A lone tryptophan sits on a helix of the regulatory protein AsnC, from the TACK group, among charged side chains and near a β-strand. This helix and strand form the site for a 119-residue nanobody, numbered here sequentially rather than by an antibody scheme. The structures and binding effects that follow may be plausible, but all are computed and none is measured.

Target: MATAYVLVNCELGSEEAVISELKSIEGVVEVRGTFGAYDILAKVESSQVEALRETITWKIRKIPKIRSTLTLMGIQGQE

Starting design: QVQLVESGGGLVQAGGSLRLSCAASGITLISYDVGWYRQAPGKERELVAGILSGSTRPYYADSVKGRFTISRDNAKNTVYLQMNSLKPEDTAVYYCAAEDEGASYLKYWGQGTQVTVSS

The predicted pose of the binder on its target:
Amino acid sequence: MATAYVLVNCELGSEEAVISELKSIEGVVEVRGTFGAYDILAKVESSQVEALRETITWKIRKIPKIRSTLTLMGIQGQE
Amino acid sequence: QVQLVESGGGLVQAGGSLRLSCAASGITLISYDVGWYRQAPGKERELVAGILSGSTRPYYADSVKGRFTISRDNAKNTVYLQMNSLKPEDTAVYYCAAEDEGASYLKYWGQGTQVTVSS
């Protein structure tokens, strides 16, 4: 099981809409609003690293109100 | 300086074909996730097709699946979009974009190429 943590910045005032869109994506298993340098944290899981990258790049980053993302790939066995 | 230059657009009859090219300078496209987007007047820009760095599987939007093919020629630092069975609904300005997966807000865009499909 491959895991990634995607930090998301979105347009001001769009946080709830972006959170809702993120929750609808298959493979996104947790979505939280955050305070600080980023607005939202999404946890993404998949059986394959390539499918994980596809979810992030083609499903998450296509959301119109997202300004930027930063992806942190999980390291298996470091927990 | 990074530049992406789209070419290959034009006027074509419905059912026809066009091949778009996105040539890059200042970056090496093999290291980037590359997407083709389109924007019709009055609509938001939408992702049409994409290919990840190092990936063997492209992504297609449902509306173009089976008609469009994205490909990469690393020797020419160019990404192509082969568009077959074109419909009037495909009329839009087509843009290529390159995204460095490590720098999540660095996204390079081309100037766009117009595709017009007449009925």

At the start, the nanobody's Leu47, Leu52 and Tyr59 lie against that tryptophan, the target's Trp58. Binder residues Arg57, Glu99 and Glu101 form salt bridges with the target's Glu54, Arg61 and Arg53, respectively, and CDR3 reaches the strand at Thr69. Every substitution is in the binder, and each variant is compared with the working design, the best so far.

In this model, Gly102 to Tyr with Ala103 to Asn appears to leave the binder better at binding the target. Gly102 only grazed the target's Leu70, whereas Tyr102 pairs backbone to backbone with Thr71 and rests on Thr71 and Met73. Asn103 meets Leu70, where alanine had no steady contact. CDR3 probably gains by following more of the strand, though the credit cannot be divided. Both substitutions enter the working design.

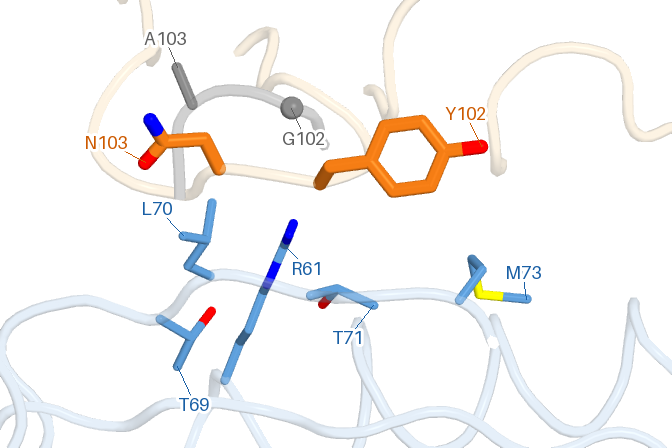
Gly102 to Tyr and Ala103 to Asn, with old side chains gray, new ones orange, and target residues, including Leu70, Thr71 and Met73, blue. In every panel, a dashed line is a polar contact in that particular model; only those that persist from model to model count as bonds in the text.

Leu52 to His, Arg57 to Leu and Tyr102 to Met are together predicted to be detrimental to binding. In CDR2, His52 keeps leucine's helix contacts and adds a hydrogen bond to Trp58, while Met102 preserves the strand contacts. However, Leu57 cannot form the salt bridge to the target's Glu54, and the binder's Asp33 loses one to Arg53. The lost charge pairs may be the cost. The working design stands.

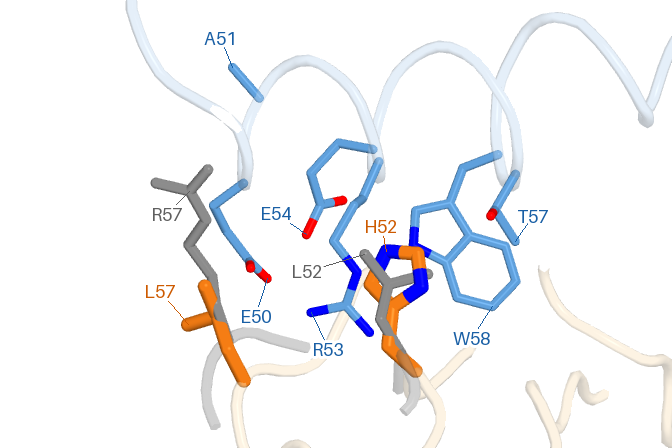
Leu52 to His and Arg57 to Leu beside the target's Arg53, Glu54, Thr57 and Trp58.

When Gly50 to Val is applied, contact with the target should weaken greatly. This CDR2 glycine just brushes Trp58, and with valine there is no reliable model of the complex. A side chain here may take space the tryptophan needs, so glycine stays.

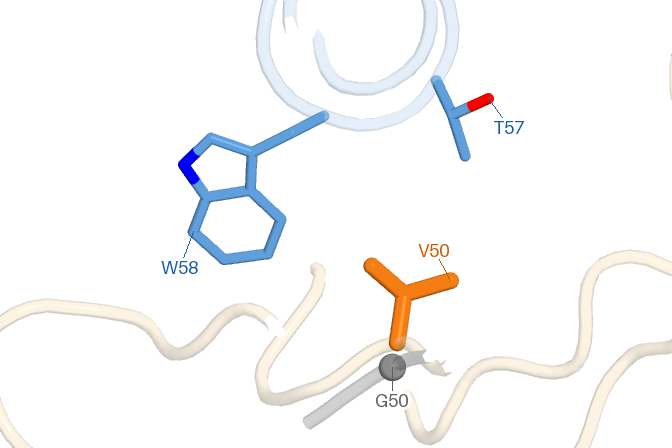
Gly50 to Val near the target's Thr57 and Trp58.

Relative to the working design, Leu52 to Lys, Arg57 to Tyr and Asn103 to Asp make the predicted interaction weaker. The binding arrangement is uncertain, so new contacts cannot be read. The variant puts a positive charge near the target's Arg53 and removes the partner of Glu54, either of which could hurt. It is set aside.

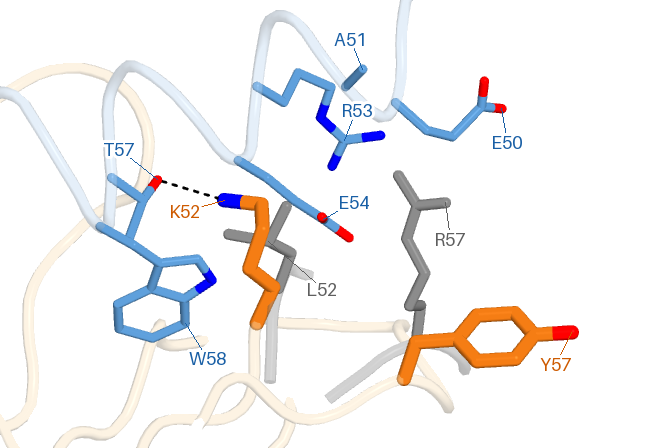
Leu52 to Lys and Arg57 to Tyr by the target's Arg53, Glu54 and Trp58.

With Tyr102 to Leu, the binder is expected to bind about as strongly as the working design. Leucine gives up Met73 but keeps its packing and backbone pairing with Thr71, and adds a backbone hydrogen bond to Arg61. The aromatic ring therefore seems dispensable, although tyrosine is retained.

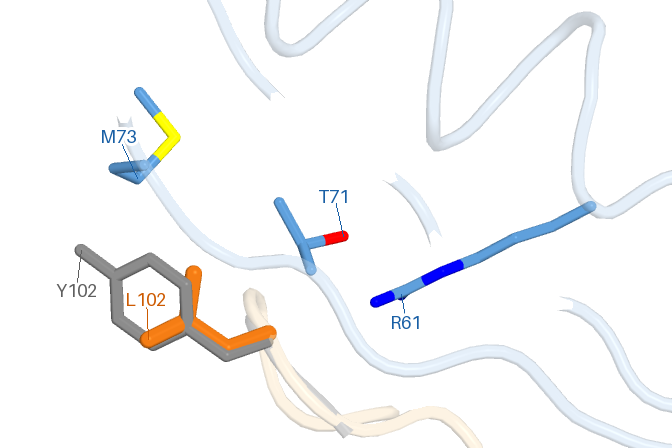
Tyr102 to Leu with the target's Arg61, Thr71 and Met73.

Leu52 to Phe appears, in this model, to leave the binder worse at binding. Leucine nestles among the target's Arg53, Glu54, Thr57 and Trp58, while phenylalanine yields no dependable placement. A rigid ring may fit this patch of helix poorly, and it is not adopted.

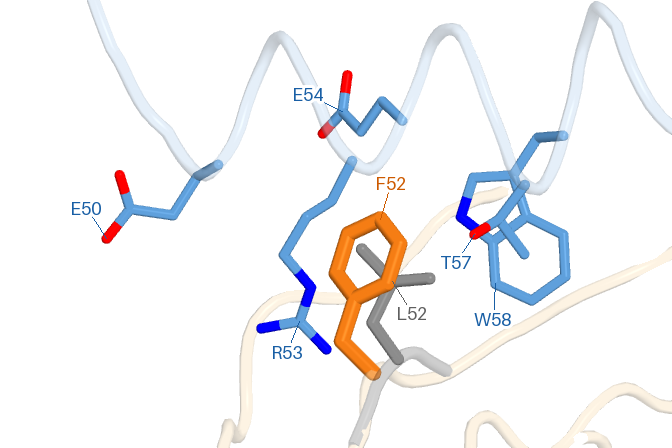
Leu52 to Phe among the target's Arg53, Glu54, Thr57 and Trp58.

For modelled binding, Leu52 to Trp is strongly detrimental. Again the complex cannot be modelled with confidence. The larger ring fares worse than phenylalanine, which suggests limited room against the helix. Leucine remains.

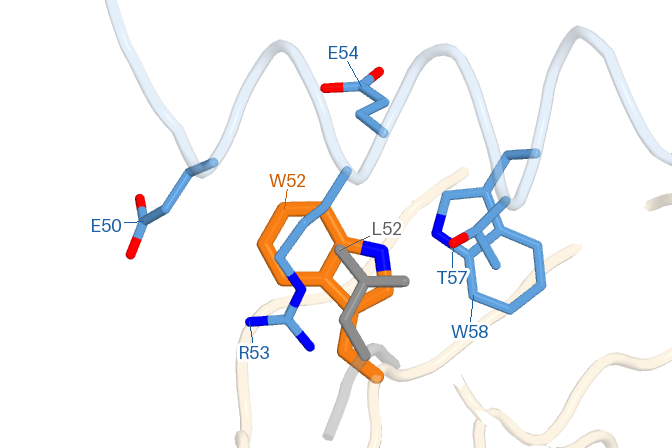
Leu52 to Trp facing the target's Arg53, Glu54, Thr57 and Trp58.

When Gly50 to Asp, Glu101 to Asp and Ser104 to Ala are applied, contact with the target should weaken. No trustworthy arrangement emerges. The variant brings a charge beside Trp58, shortens the partner of Arg53 and removes a hydroxyl that bonds to Thr69's backbone. Any of these could contribute, and none is kept.

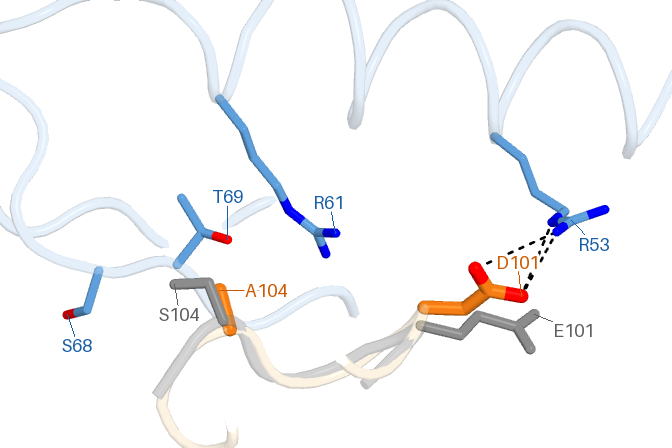
Glu101 to Asp and Ser104 to Ala near the target's Arg53, Arg61 and Thr69.

Against the working design, Asp33 to His makes the predicted interaction much stronger. In the working design, this CDR1 aspartate forms salt bridges with Arg53 and Arg61. Histidine surrenders them but still packs against and hydrogen-bonds to the target's Thr57, and the binder's Leu47 gains contact with Lys62. The contacts hardly explain so large a gain. Perhaps aspartate is costly to bury when the binder's Glu99 and Glu101 already serve those arginines. His33 is carried forward.

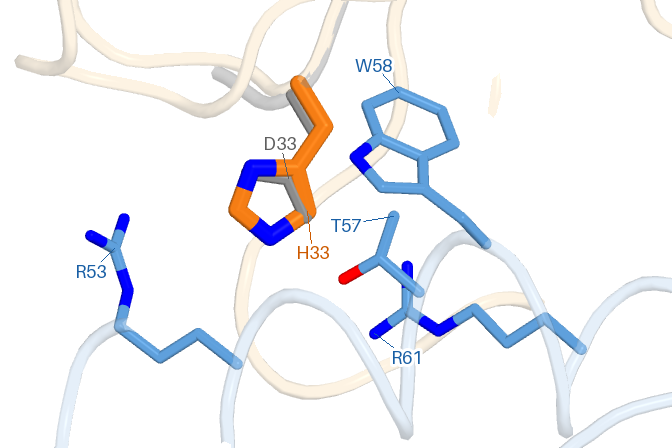
Asp33 to His with the target's Arg53, Thr57, Trp58 and Arg61.

Carrying Gly50 to Leu, Leu52 to Phe and Ser104 to Met, the binder is expected to bind far more weakly than the working design. There is no credible pose to inspect. Added bulk at 50 and at 52 has already fared poorly, and methionine lacks serine's hydroxyl for Thr69, so several faults may combine. The variant is dropped.

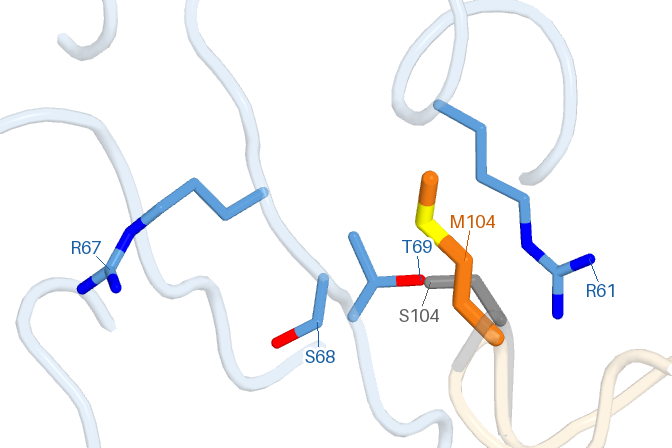
Ser104 to Met beside the target's Arg61, Ser68 and Thr69.

In this model, Ser31 to Asn, Ser53 to Ala and Tyr105 to Glu appear to improve binding. Position 31 has no steady contact either way. The binder's Ala53 keeps the backbone hydrogen bond to the target's Arg53 while losing serine's side-chain bond, and Glu105 lies against Ser68 as tyrosine did. Ser104 also loses a hydrogen bond to Thr69. These contacts do not account for the gain, though extra negative charge may suit this basic site. All three join the working design.

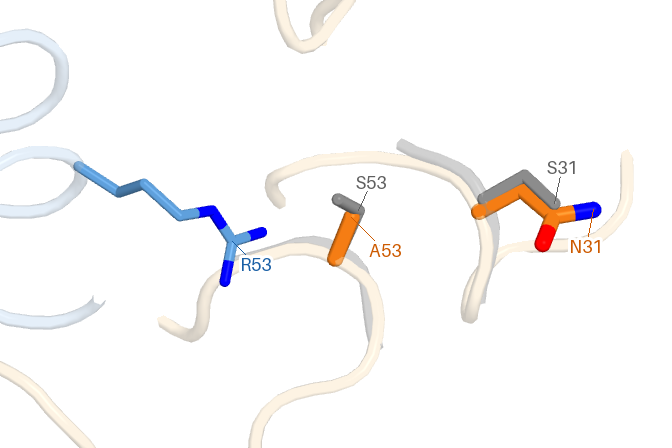
Ser53 to Ala and Ser31 to Asn, shown with the target's Arg53.

His33 to Tyr, Ile51 to Leu and Arg57 to Pro are predicted to be highly detrimental as a set. Tyr33 touches the target's Thr57 and Trp58 but loses histidine's hydrogen bond, and position 51 remains marginal. Pro57 abandons the Glu54 salt bridge and may distort CDR2. A new hydrogen bond from the binder's Glu105 to Ser68 does not compensate, and the working design is unchanged.

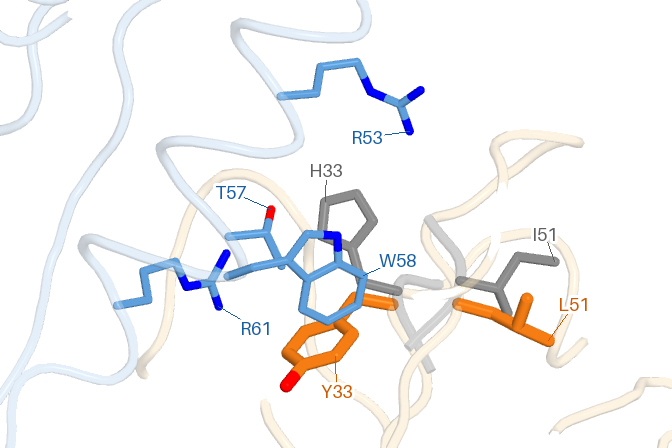
His33 to Tyr and Ile51 to Leu near the target's Thr57 and Trp58.

With Glu101 to Asp and Ser104 to Ala applied, contact with the target should weaken sharply. Asp101 still bridges to Arg53, and Ala104 keeps the backbone pairing with Thr69, but the hydroxyl's bond to Thr69's backbone disappears. Glu105 again gains a bond to Ser68. The missing hydroxyl or the shorter acid's reach could be responsible, and neither change is retained.

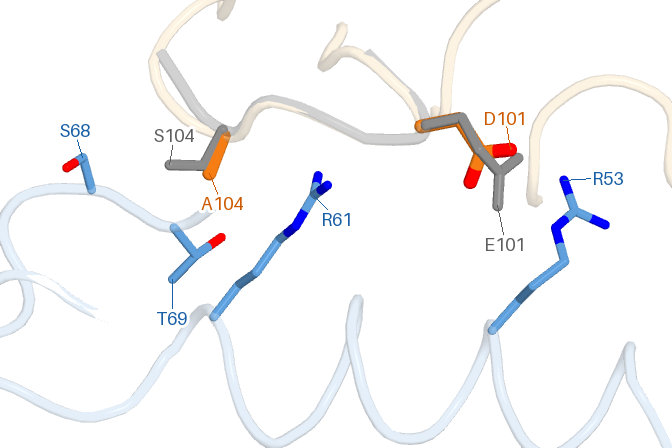
Ser104 to Ala and Glu101 to Asp with the target's Arg53, Arg61 and Thr69.

Relative to the working design, His33 to Ser, Glu99 to Gln and Tyr102 to Asp make the modelled interaction weaker. Ser33 leaves the target's Thr57 for Trp58. Gln99 trades salt bridges with Arg61 and Lys62 for a hydrogen bond to Arg61, and Asp102 keeps the strand pairing without packing on Thr71 or Met73. The losses probably outweigh minor gains elsewhere, and the variant is discarded.

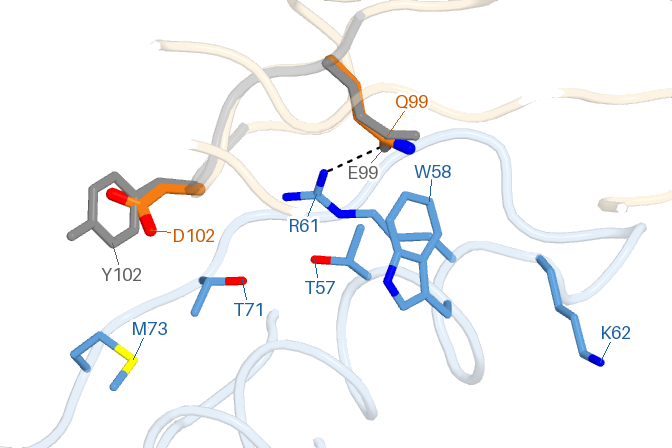
Tyr102 to Asp and Glu99 to Gln by the target's Arg61, Lys62, Thr71 and Met73.

With His33 to Asn, Glu101 to Trp and Asn103 to Gln, predicted binding is far weaker than the working design's. Asn33 and Gln103 reproduce their predecessors' contacts. Trp101 spreads over the target's Arg53, Ile56, Thr71 and Met73, but the salt bridge is gone and Tyr102 loses its packing. Position 101 is the likeliest cause, though it is not isolated here. Nothing is carried forward.

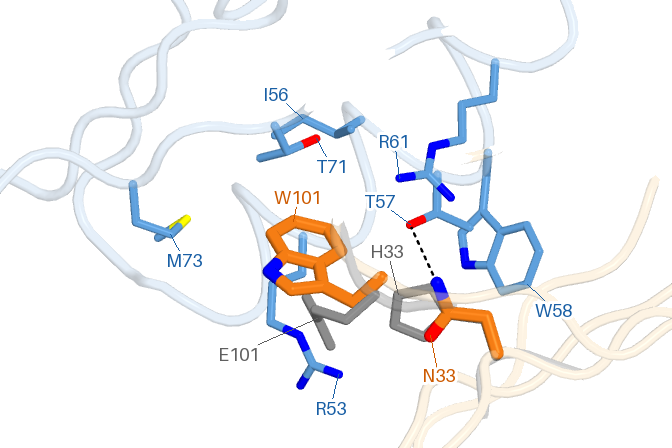
Glu101 to Trp and His33 to Asn among the target's Arg53, Ile56, Thr57 and Met73.

In this model, Tyr102 to Leu with Ser104 to Asn appears to leave the binder much worse at binding. Leu102 loses Met73, while Asn104 preserves the Thr69 hydrogen bonds and also touches Ser68. Since leucine alone was neutral in an earlier design, suspicion falls on asparagine's size, although the contacts show no clear fault. The pair is set aside.

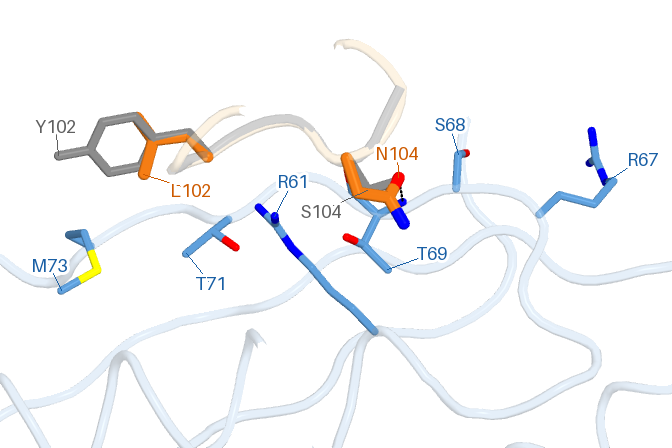
Ser104 to Asn and Tyr102 to Leu along the target's Ser68, Thr69, Thr71 and Met73.

Leu52 to Phe, now on the updated working design, is strongly detrimental to predicted binding. The ring meets Arg53, Glu54 and Trp58 but loses the target's Thr57, while the binder's Arg57 picks up Glu50. This supports the inference that leucine's shape fits the helix better, and it stays.

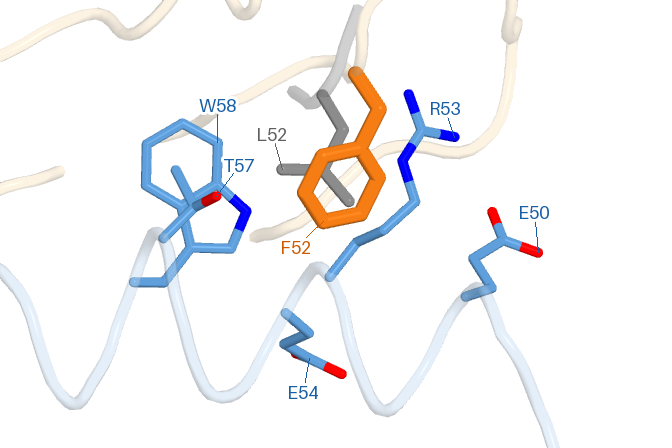
Leu52 to Phe against the target's Arg53, Glu54, Thr57 and Trp58.

When Glu101 to Phe is applied, contact with the target should weaken greatly. Like tryptophan, the ring covers Arg53, Ile56, Thr71 and Met73, removing the salt bridge and displacing Tyr102's packing. Because losing Met73 at 102 was tolerated earlier, the missing charge pair may matter most. Glutamate is kept.

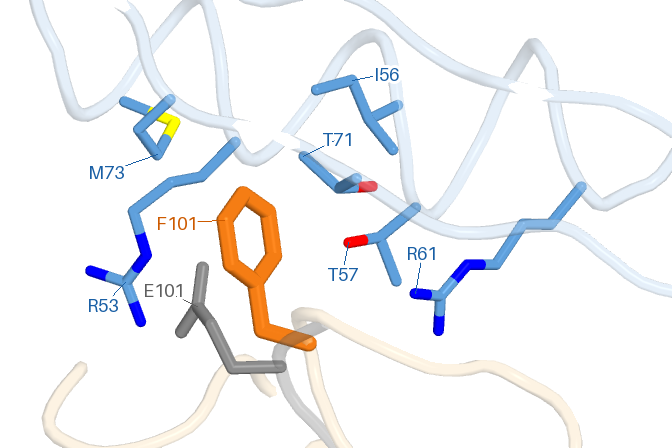
Glu101 to Phe with the target's Arg53, Ile56, Thr71 and Met73.

The best design overall carries Asn31, His33, Ala53, Tyr102, Asn103 and Glu105. It is predicted to bind far better than the start, with a confidently modelled interface.

Final design: QVQLVESGGGLVQAGGSLRLSCAASGITLINYHVGWYRQAPGKERELVAGILAGSTRPYYADSVKGRFTISRDNAKNTVYLQMNSLKPEDTAVYYCAAEDEYNSELKYWGQGTQVTVSS

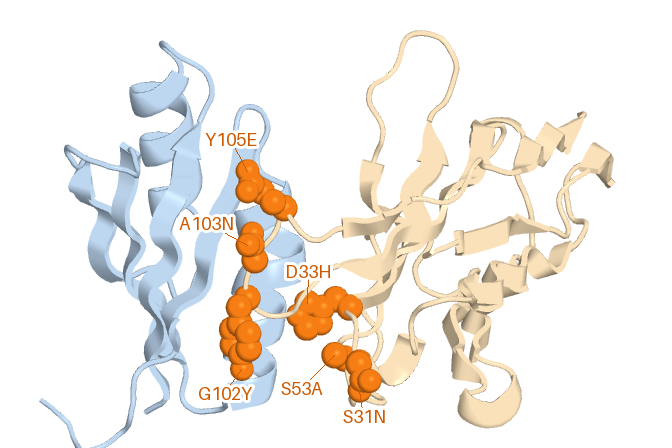
The whole final complex, with the target pale blue, the binder pale orange and side chains that differ from the start as orange spheres.

The predictions favor a binder that fits the helix closely and follows the strand with CDR3. Around the target's Trp58, they favor glycine at binder position 50 and leucine at 52, supported by Leu47 and Tyr59, which were never varied. Histidine at 33, against the target's Thr57, gives the clearest single gain. The binder's Glu101, Glu99 and Arg57 complement the target's Arg53, Arg61 with Lys62, and Glu54, respectively, although only 101 was changed alone. Along the strand, the predictions favor backbone pairing at 102 and 104, with tyrosine or possibly leucine at 102 and a small hydroxyl-bearing serine at 104.

They disfavor added bulk at 50, aromatic rings at 52 or 101, and aspartate at 33 despite its salt bridges. The binder's Lys107 remains close to the target's Lys62, a like-charge pairing that is untested. On this surface, more contacts or more salt bridges do not by themselves mean stronger predicted binding.